The target was a DUF2007 domain-containing protein from Alphaproteobacteria.

Target sequence: MKEVLRTNDPVKLSYAQSLLRDADIEPIVLDQGMSSMYGGGLPMIRARIMVIDEDAWRAGELLAELREDEA

Starting nanobody, numbered sequentially rather than by an antibody scheme: QVQLVESGGGLVQVGGSLRLSCVVSGSVSSLRPMGWYRQAPGKRREMVADILRDGITFYAGSVKGRFTISRDNAKKTSYLQMNNVKPEDTGVYYCRLVSGEIYWGQGTQVTVSS

This is the structural model for those sequences.
């Protein structure tokens, strides 16, 4: 599996999952439960979206403009 | 061939309204999300709004409450209604379609003047 998005923005997380599913790519979200348990407010804990290796290239293309990374 | 043609861009005053249209021409295997992205000078292209095939919509925080995305599947057209525009809305607006492949329009310029 490969990471295609990491974010603490719940709107972006929800959108990315919906976009991937609409494109027939199954997302697996890690660390979201931790963020929810702490009230969704911990800036250092970012949810990660993972996809199977076969979907990674296409998922990356779909989410390219959502990756704020470093900025 | 599949083509996305944006229209409706131009000059608009701060606080004004503008409606963008994106028409898909050619044969597509299926309708998938249709979205609007924008790129201001010197900035990265960012998502503005997207409407999925089931009608669920998403908006960037900076435009929520001011912009509305809609779609007419019969006309293969997506619309972006821009209300209460601000100077930071200036940029080139691109339509995106996902239909097996990712397709982008050529872009339409929106310029917000004071």
């Amino acid at each position: 599996m490969k990471e295609v998005l990491r974010t603490n923005d719940p709107v972006k997380l929800s959108y990315a999952q919906s976009l991937l599913r609409d494109a027939d790519i199954e997302p697996i979200v890690l660390d979201q439960g931790m963020s929810s348990m702490y009230g969704g407010g911990l800036p250092m804990i970012r949810a990660r979206i993972m996809v199977i290796d076969e979907d990674a290239w296409r998922a990356g293309e779909l989410l390219a403009e959502l990756r704020e990374d470093e900025a | 061939q599949v083509q996305l043609v944006e229209s409706g861009g131009g000059l608009v005053q701060v606080g004004g309204s503008l409606r963008l249209s994106c028409v898909v021409s050619g044969s597509v295997s299926s309708l998938r999300p249709m979205g609007w992205y924008r790129q201001a000078p010197g900035k990265r292209r960012e998502m503005v709004a997207d409407i999925l095939r089931d009608g669920i919509t998403f908006y960037a925080g900076s435009v929520k409450g001011r912009f509305t995305i809609s779609r007419d599947n019969a006309k293969k057209t997506s619309y972006l209604q821009m209300n209460n525009v601000k100077p930071e809305d200036t940029g080139v607006y691109y339509c995106r379609l996902v239909s097996g492949e990712i397709y982008w329009g050529q872009g339409t310029q929106v310029t917000v003047s004071s």

All structures and binding effects described here were predicted by computer, not measured in a lab.

## Step 1: Asp50 and Phe58

The first swaps were aspartate 50 to tyrosine and phenylalanine 58 to tyrosine, both in the binder's CDR2. Asp50 had hydrogen-bonded to target Tyr15, and Phe58 had rested against target Tyr15 and Ser18.

Predicted recognition was poorer than in the starting design, and the variant could not be placed reliably. Two larger side chains may have crowded target Tyr15, though their effects could not be separated.

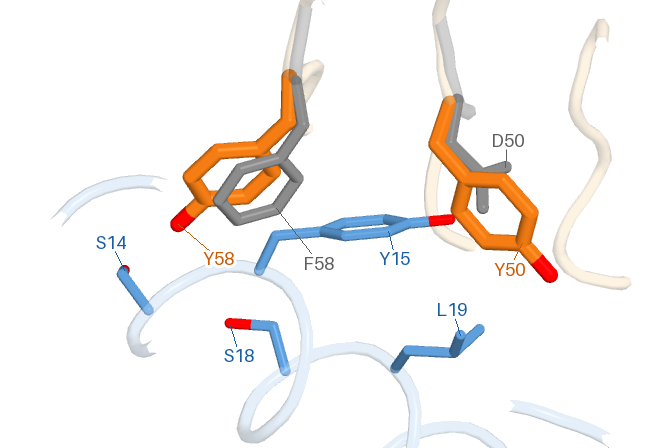
Tyr50 and Tyr58 overlaid on the earlier pose near target Tyr15 and Ser18, with old side chains gray, new ones orange and target residues blue. These views use one predicted model apiece and draw its polar contacts as dashes; the discussion ignores those that don't recur across predictions.

## Step 2: Arg32

In CDR1, the swap was arginine 32 to lysine. The arginine had formed a salt bridge with target Asp24 and a hydrogen bond to the backbone of target Asp22.

The variant was expected to bind more weakly than the start. Its pose was uncertain, but since lysine kept the charge, arginine's reach and branched hydrogen-bonding head probably mattered.

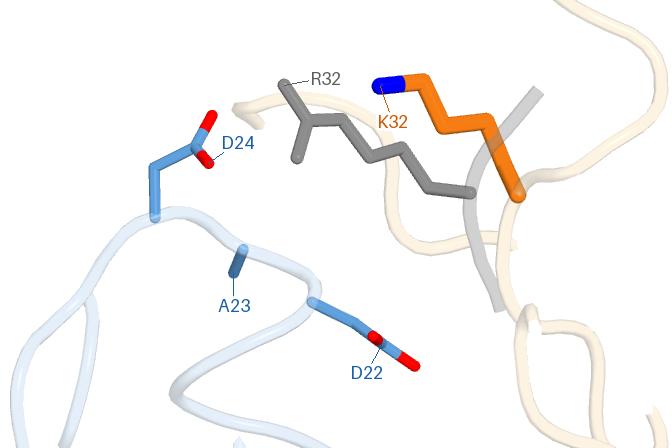
Arginine 32 to lysine, beside target Asp22, Ala23 and Asp24.

## Step 3: Leu52

Next came leucine 52 to tyrosine in CDR2, where the leucine had lain against target Ser18 and Asp22.

With this swap, predicted binding went down, and no dependable pose emerged. A long, rigid ring may have fitted this stretch of target helix less comfortably than leucine.

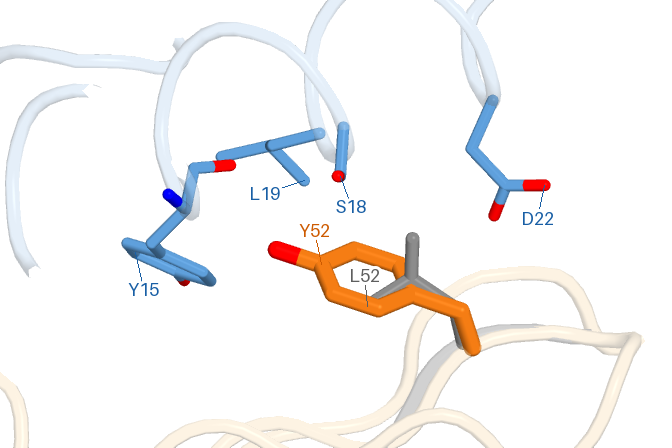
Leucine 52 to tyrosine, overlaid on the earlier pose near target Ser18, Leu19 and Asp22.

## Step 4: Arg53 and Phe58

This step changed CDR2's arginine 53 to lysine and phenylalanine 58 to asparagine. Arg53 had made salt bridges with target Asp22 and Asp24, while Phe58 had covered target Tyr15 and Ser18.

The variant was predicted to bind less favorably than the start, which remained the best design so far. The new contacts were unresolved. Losing the aromatic packing was a plausible cause, although the lysine could have contributed.

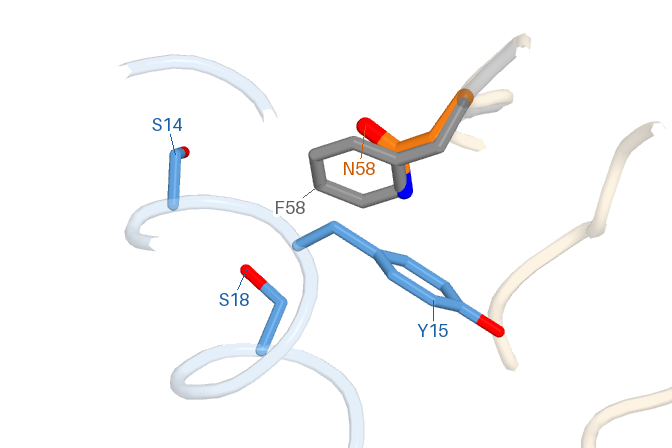
Phenylalanine 58 to asparagine, overlaid on the earlier pose near target Ser14, Tyr15 and Ser18.

## Step 5: Leu31 and Arg53

The swaps were leucine 31 to isoleucine and arginine 53 to serine. Leu31, in CDR1, had made no lasting contact, whereas Arg53 had paired with target Asp22 and Asp24.

Predicted recognition improved over the start, and both swaps were carried forward. Ile31 still made no steady contact. Ser53 hydrogen-bonded to target Asp22 through both backbone and side chain, and binder Leu52 gained packing against target Leu19. Short-range hydrogen bonds may have been worth more than salt bridges from a flexible arginine, though the serine was not tested alone.

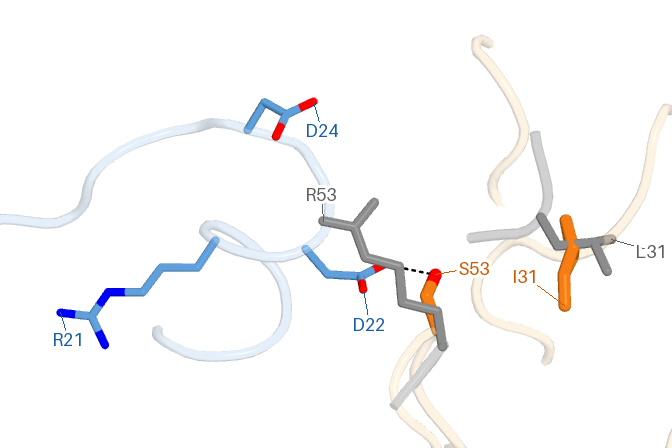
Arginine 53 to serine and leucine 31 to isoleucine, with target Arg21, Asp22 and Asp24.

## Step 6: Ser53 and Gly100

Here serine 53 to arginine was paired with glycine 100 to serine. Ser53 had held target Asp22, and Gly100 in CDR3 had only grazed target Arg58.

Weaker binding was expected than for the best design so far. Arg53 regained its salt bridges and kept the backbone hydrogen bond, and binder Arg32 bridged to target Asp24 again. However, binder Phe58 lost its packing against target Ser14, and Ser100 found no steady partner. These contacts did not clearly explain the decline.

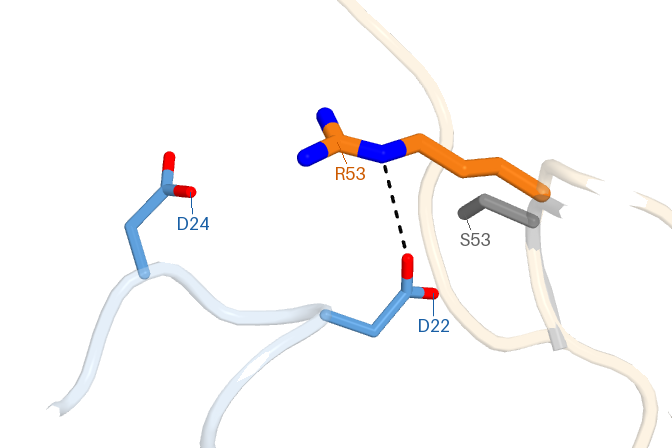
Serine 53 to arginine, with target Asp22 and Asp24.

## Step 7: Pro33

The single swap was proline 33 to isoleucine in CDR1. The proline had nestled against target Leu19 and Asp22.

Computed binding fell sharply, leaving no trustworthy pose. Since isoleucine is also nonpolar, the loss probably reflected proline's compact shape or its restraint on the loop backbone.

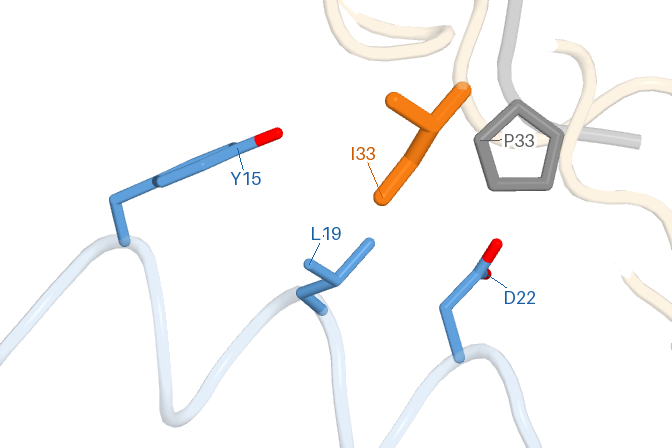
Proline 33 to isoleucine, with target Tyr15, Leu19 and Asp22.

## Step 8: Gly100

This step swapped glycine 100 to arginine, at the point where CDR3 had brushed target Arg58.

The modelled complex was more favorable than that of the best design so far, and Arg100 was kept. Binder Arg100 and Ser99 both gained backbone hydrogen bonds to target Arg58. Two arginines offer each other no charge attraction, so the benefit more likely came from a loop shape that presented its backbone better.

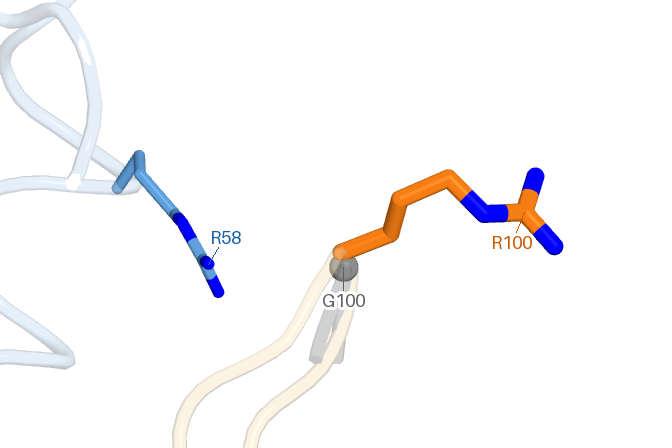
Glycine 100 to arginine, with target Arg58.

## Step 9: Ser53 and Ile102

Two binder side chains were shortened: serine 53 to alanine and isoleucine 102 to valine. Ser53 had hydrogen-bonded to target Asp22, and Ile102 in CDR3 had leaned on target Glu61 and Leu62.

Predicted recognition was far poorer than in the best design so far, with no settled binding geometry. Alanine lacks the hydroxyl that bonded to target Asp22, a likely cost, but this step alone could not apportion the loss.

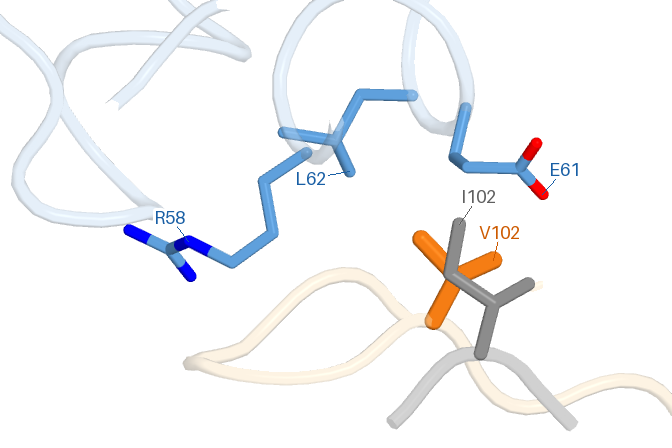
Isoleucine 102 to valine, with target Arg58, Glu61 and Leu62.

## Step 10: Arg32 and Ser99

Arginine 32 to lysine returned, together with serine 99 to proline. By now Arg32 formed a salt bridge with target Asp22, and Ser99 had its backbone hydrogen bond to target Arg58.

The variant was expected to bind less tightly than the best design so far. Neither new residue kept a steady target contact. Lysine may have fallen short of the aspartate, and proline may have bent CDR3 out of its bonding geometry.

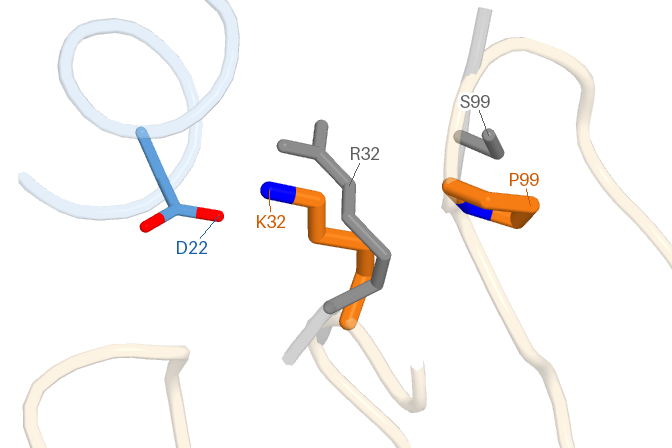
Serine 99 to proline and arginine 32 to lysine, with target Asp22.

## Step 11: Arg32 and Arg100

The swaps were arginine 32 to glutamate and arginine 100 to histidine. The first arginine had paired with target Asp22, and the second had made a backbone hydrogen bond to target Arg58.

Predicted binding dropped steeply, and the new contacts could not be established. Glutamate beside target Asp22 would turn attraction into repulsion, a reasonable explanation, while the histidine's share stayed unknown.

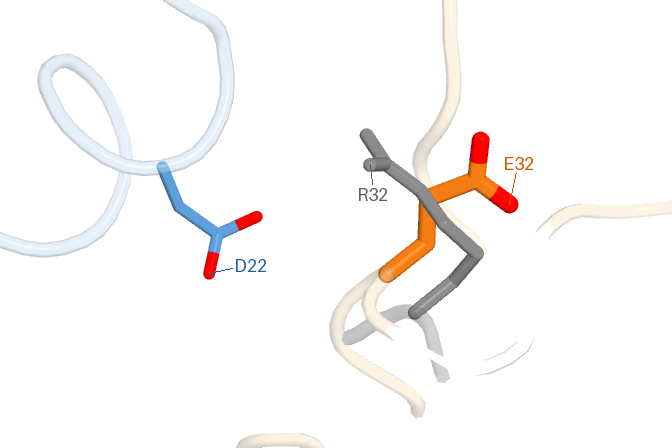
Arginine 32 to glutamate, overlaid on the earlier pose near target Asp22.

## Step 12: Ser53 and Tyr59

Within CDR2, this step changed serine 53 to valine and tyrosine 59 to isoleucine. Ser53 had bonded to target Asp22, while Tyr59 had only skimmed target Val11.

Modelled binding was much less favorable than for the best design so far, and no clear pose formed. Valine, like alanine, could not replace serine's side-chain hydrogen bond. Removing Tyr59 might also have disturbed the nanobody's own packing.

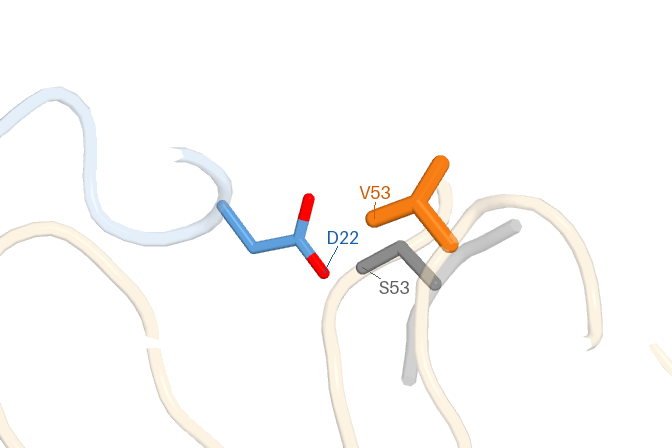
Serine 53 to valine, with target Asp22.

## Step 13: Phe58 and Tyr59

Neighboring binder aromatics were swapped: phenylalanine 58 to alanine and tyrosine 59 to aspartate. Phe58 had spanned target Ser14, Tyr15 and Ser18, with Tyr59 just reaching target Val11.

Modelled recognition was much poorer than in the best design so far, and the binder's placement was uncertain. Alanine probably left that helix surface uncovered, and a charge near target Val11 may have added to the cost.

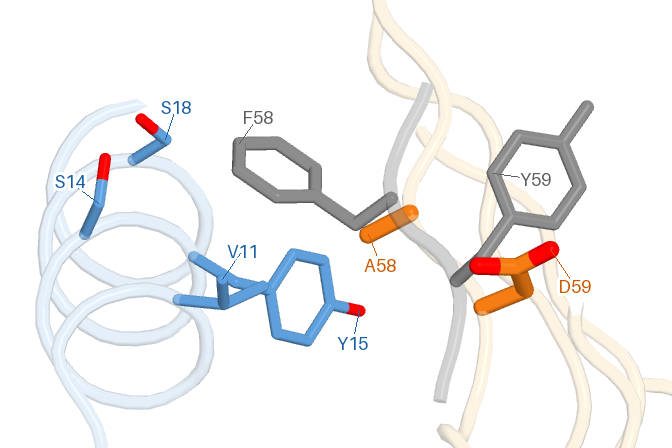
Phenylalanine 58 to alanine and tyrosine 59 to aspartate, with target Val11, Ser14, Tyr15 and Ser18.

## Step 14: Asp50 and Asp54

Next were aspartate 50 to alanine and aspartate 54 to threonine in CDR2. Asp50 had packed against and hydrogen-bonded to target Tyr15, whereas Asp54 had made only glancing contact with target Asp22.

Far weaker binding was expected than for the best design so far. With no reliable pose, the lost bond to target Tyr15 was the leading guess, though Asp54 could have helped shape the loop.

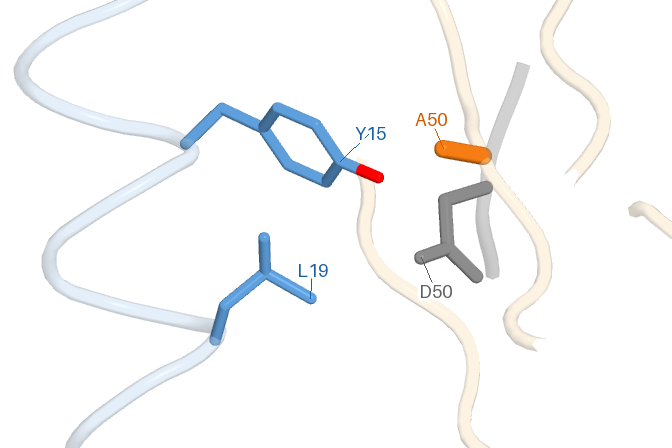
Aspartate 50 to alanine, with target Tyr15 and Leu19.

## Step 15: Pro33 and Glu101

This step combined proline 33 to valine with glutamate 101 to glycine. Pro33 had sat against target Leu19 and Asp22, and Glu101 in CDR3 had lightly touched target Arg58.

Computed binding went down a long way, and the complex was poorly defined. As with isoleucine, a branched side chain seemed a poor substitute for the proline ring. Glycine may also have loosened CDR3.

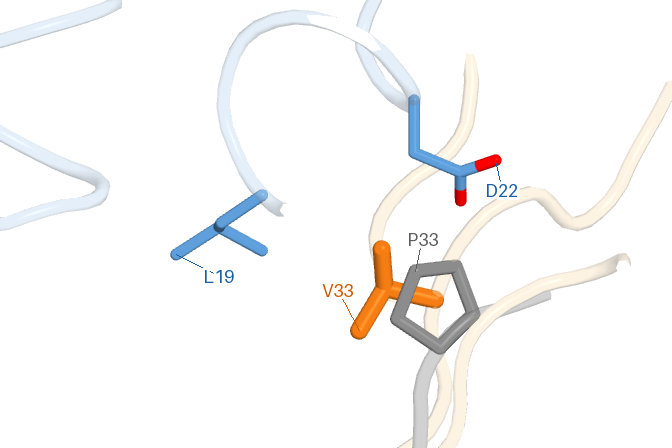
Proline 33 to valine, with target Leu19 and Asp22.

## Step 16: Ser53 and Val98

The swaps were serine 53 to asparagine and valine 98 to glutamine. Ser53 had engaged target Asp22, and Val98 in CDR3 had made nonpolar contact with target Leu62.

The variant was predicted to bind far less favorably than the best design so far and gave no convincing pose. Glutamine would put a polar group against a leucine, and asparagine may have been too long to copy serine's bonds. Either could have been responsible.

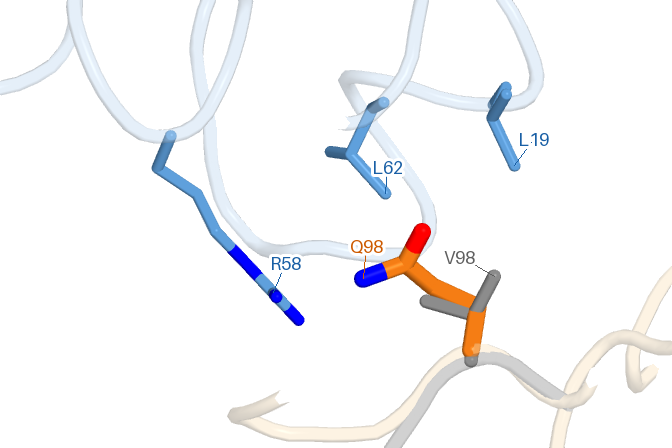
Valine 98 to glutamine, overlaid on the earlier pose near target Leu19, Arg58 and Leu62.

## Step 17: Pro33 and Ser99

Proline 33 to glutamate came with serine 99 to glycine. Pro33 had contacted target Leu19 and Asp22, and Ser99 had made a backbone hydrogen bond to target Arg58.

Predicted recognition fell far below that of the best design so far, with the contacts left unclear. A carboxylate probably suited neither the nonpolar leucine nor the acidic aspartate, and glycine could have made CDR3 floppier.

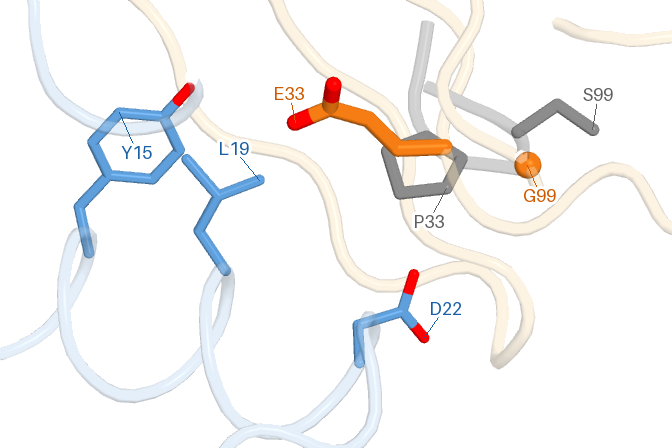
Proline 33 to glutamate and serine 99 to glycine, with target Tyr15, Leu19 and Asp22.

## Step 18: Glu101 and Ile102

In CDR3, the swaps were glutamate 101 to serine and isoleucine 102 to valine. Glu101 had hardly reached target Arg58, and Ile102 had rested on target Glu61 and Leu62.

The variant was expected to bind more tightly than the best design so far, and both swaps were kept. Ser101 still only brushed target Arg58, Val102 retained just the contact with target Glu61, and binder Arg32 now lay near the like-charged target Arg58. The contacts did not explain the gain. Valine's acceptability here did, however, point toward Ala53 as the problem in step 9.

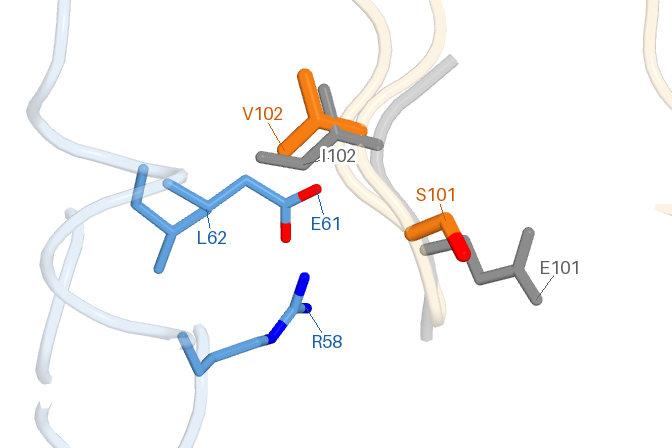
Isoleucine 102 to valine and glutamate 101 to serine, with target Arg58, Glu61 and Leu62.

## Step 19: Leu52 and Ser53

This step changed leucine 52 to phenylalanine and serine 53 to aspartate. Leu52 had packed against target Ser18 and Leu19, next to Ser53's hydrogen bonds with target Asp22.

With these swaps, predicted binding went down. Phe52 additionally reached target Tyr15 and Asp22, but Asp53 lost serine's bonds and placed a negative charge beside target Asp22. Binder Arg96 also lost a hydrogen bond to target Tyr15. Repulsion and lost bonds probably outweighed any extra packing.

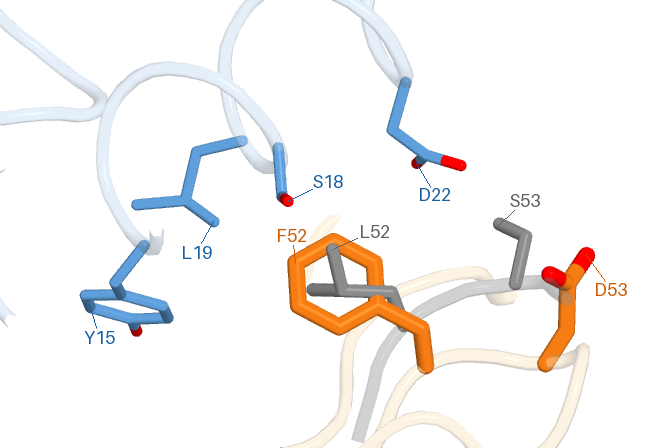
Leucine 52 to phenylalanine and serine 53 to aspartate, with target Tyr15, Ser18, Leu19 and Asp22.

## The best design and what the predictions favored

The best design overall came from step 18 and carried Ile31, Ser53, Arg100, Ser101 and Val102. Its predicted binding was far better than the start's, with moderate confidence in the modelled interface.

Final sequence: QVQLVESGGGLVQVGGSLRLSCVVSGSVSSIRPMGWYRQAPGKRREMVADILSDGITFYAGSVKGRFTISRDNAKKTSYLQMNNVKPEDTGVYYCRLVSRSVYWGQGTQVTVSS

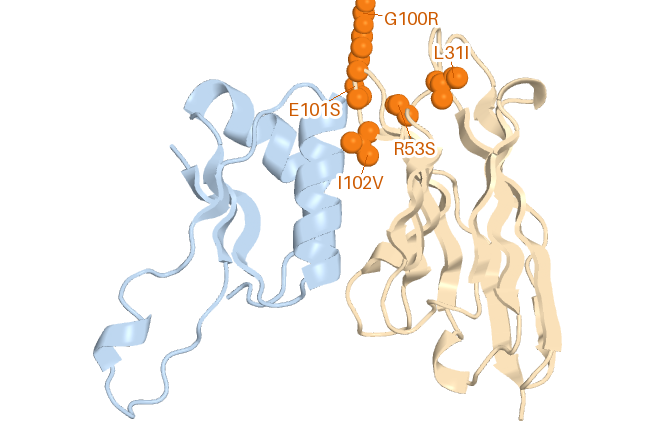
The final complex, with the target pale blue, the binder pale orange and side chains that differ from the start as orange spheres.

Along the target helix bearing Tyr15, Leu19 and Asp22, the predictions favored a binder with arginine at 32, proline at 33, a hydrogen-bonding aspartate at 50, leucine at 52, a small hydroxyl at 53 and phenylalanine at 58. Against target Arg58, Glu61 and Leu62, they favored small nonpolar side chains at binder positions 98 and 102, and backbone hydrogen bonds from Ser99 and Arg100. Binder Tyr37, Arg45, Met47, Arg96 and Trp104 completed the interface around target Tyr15, Leu62 and Glu65, but were never varied.

Single swaps argued against lysine at 32, isoleucine at 33 and tyrosine at 52. Paired swaps argued, less directly, against acidic residues facing target Asp22, losing the Ser53 hydroxyl, a polar residue at 98, and enlarging or trimming the side chains around target Tyr15.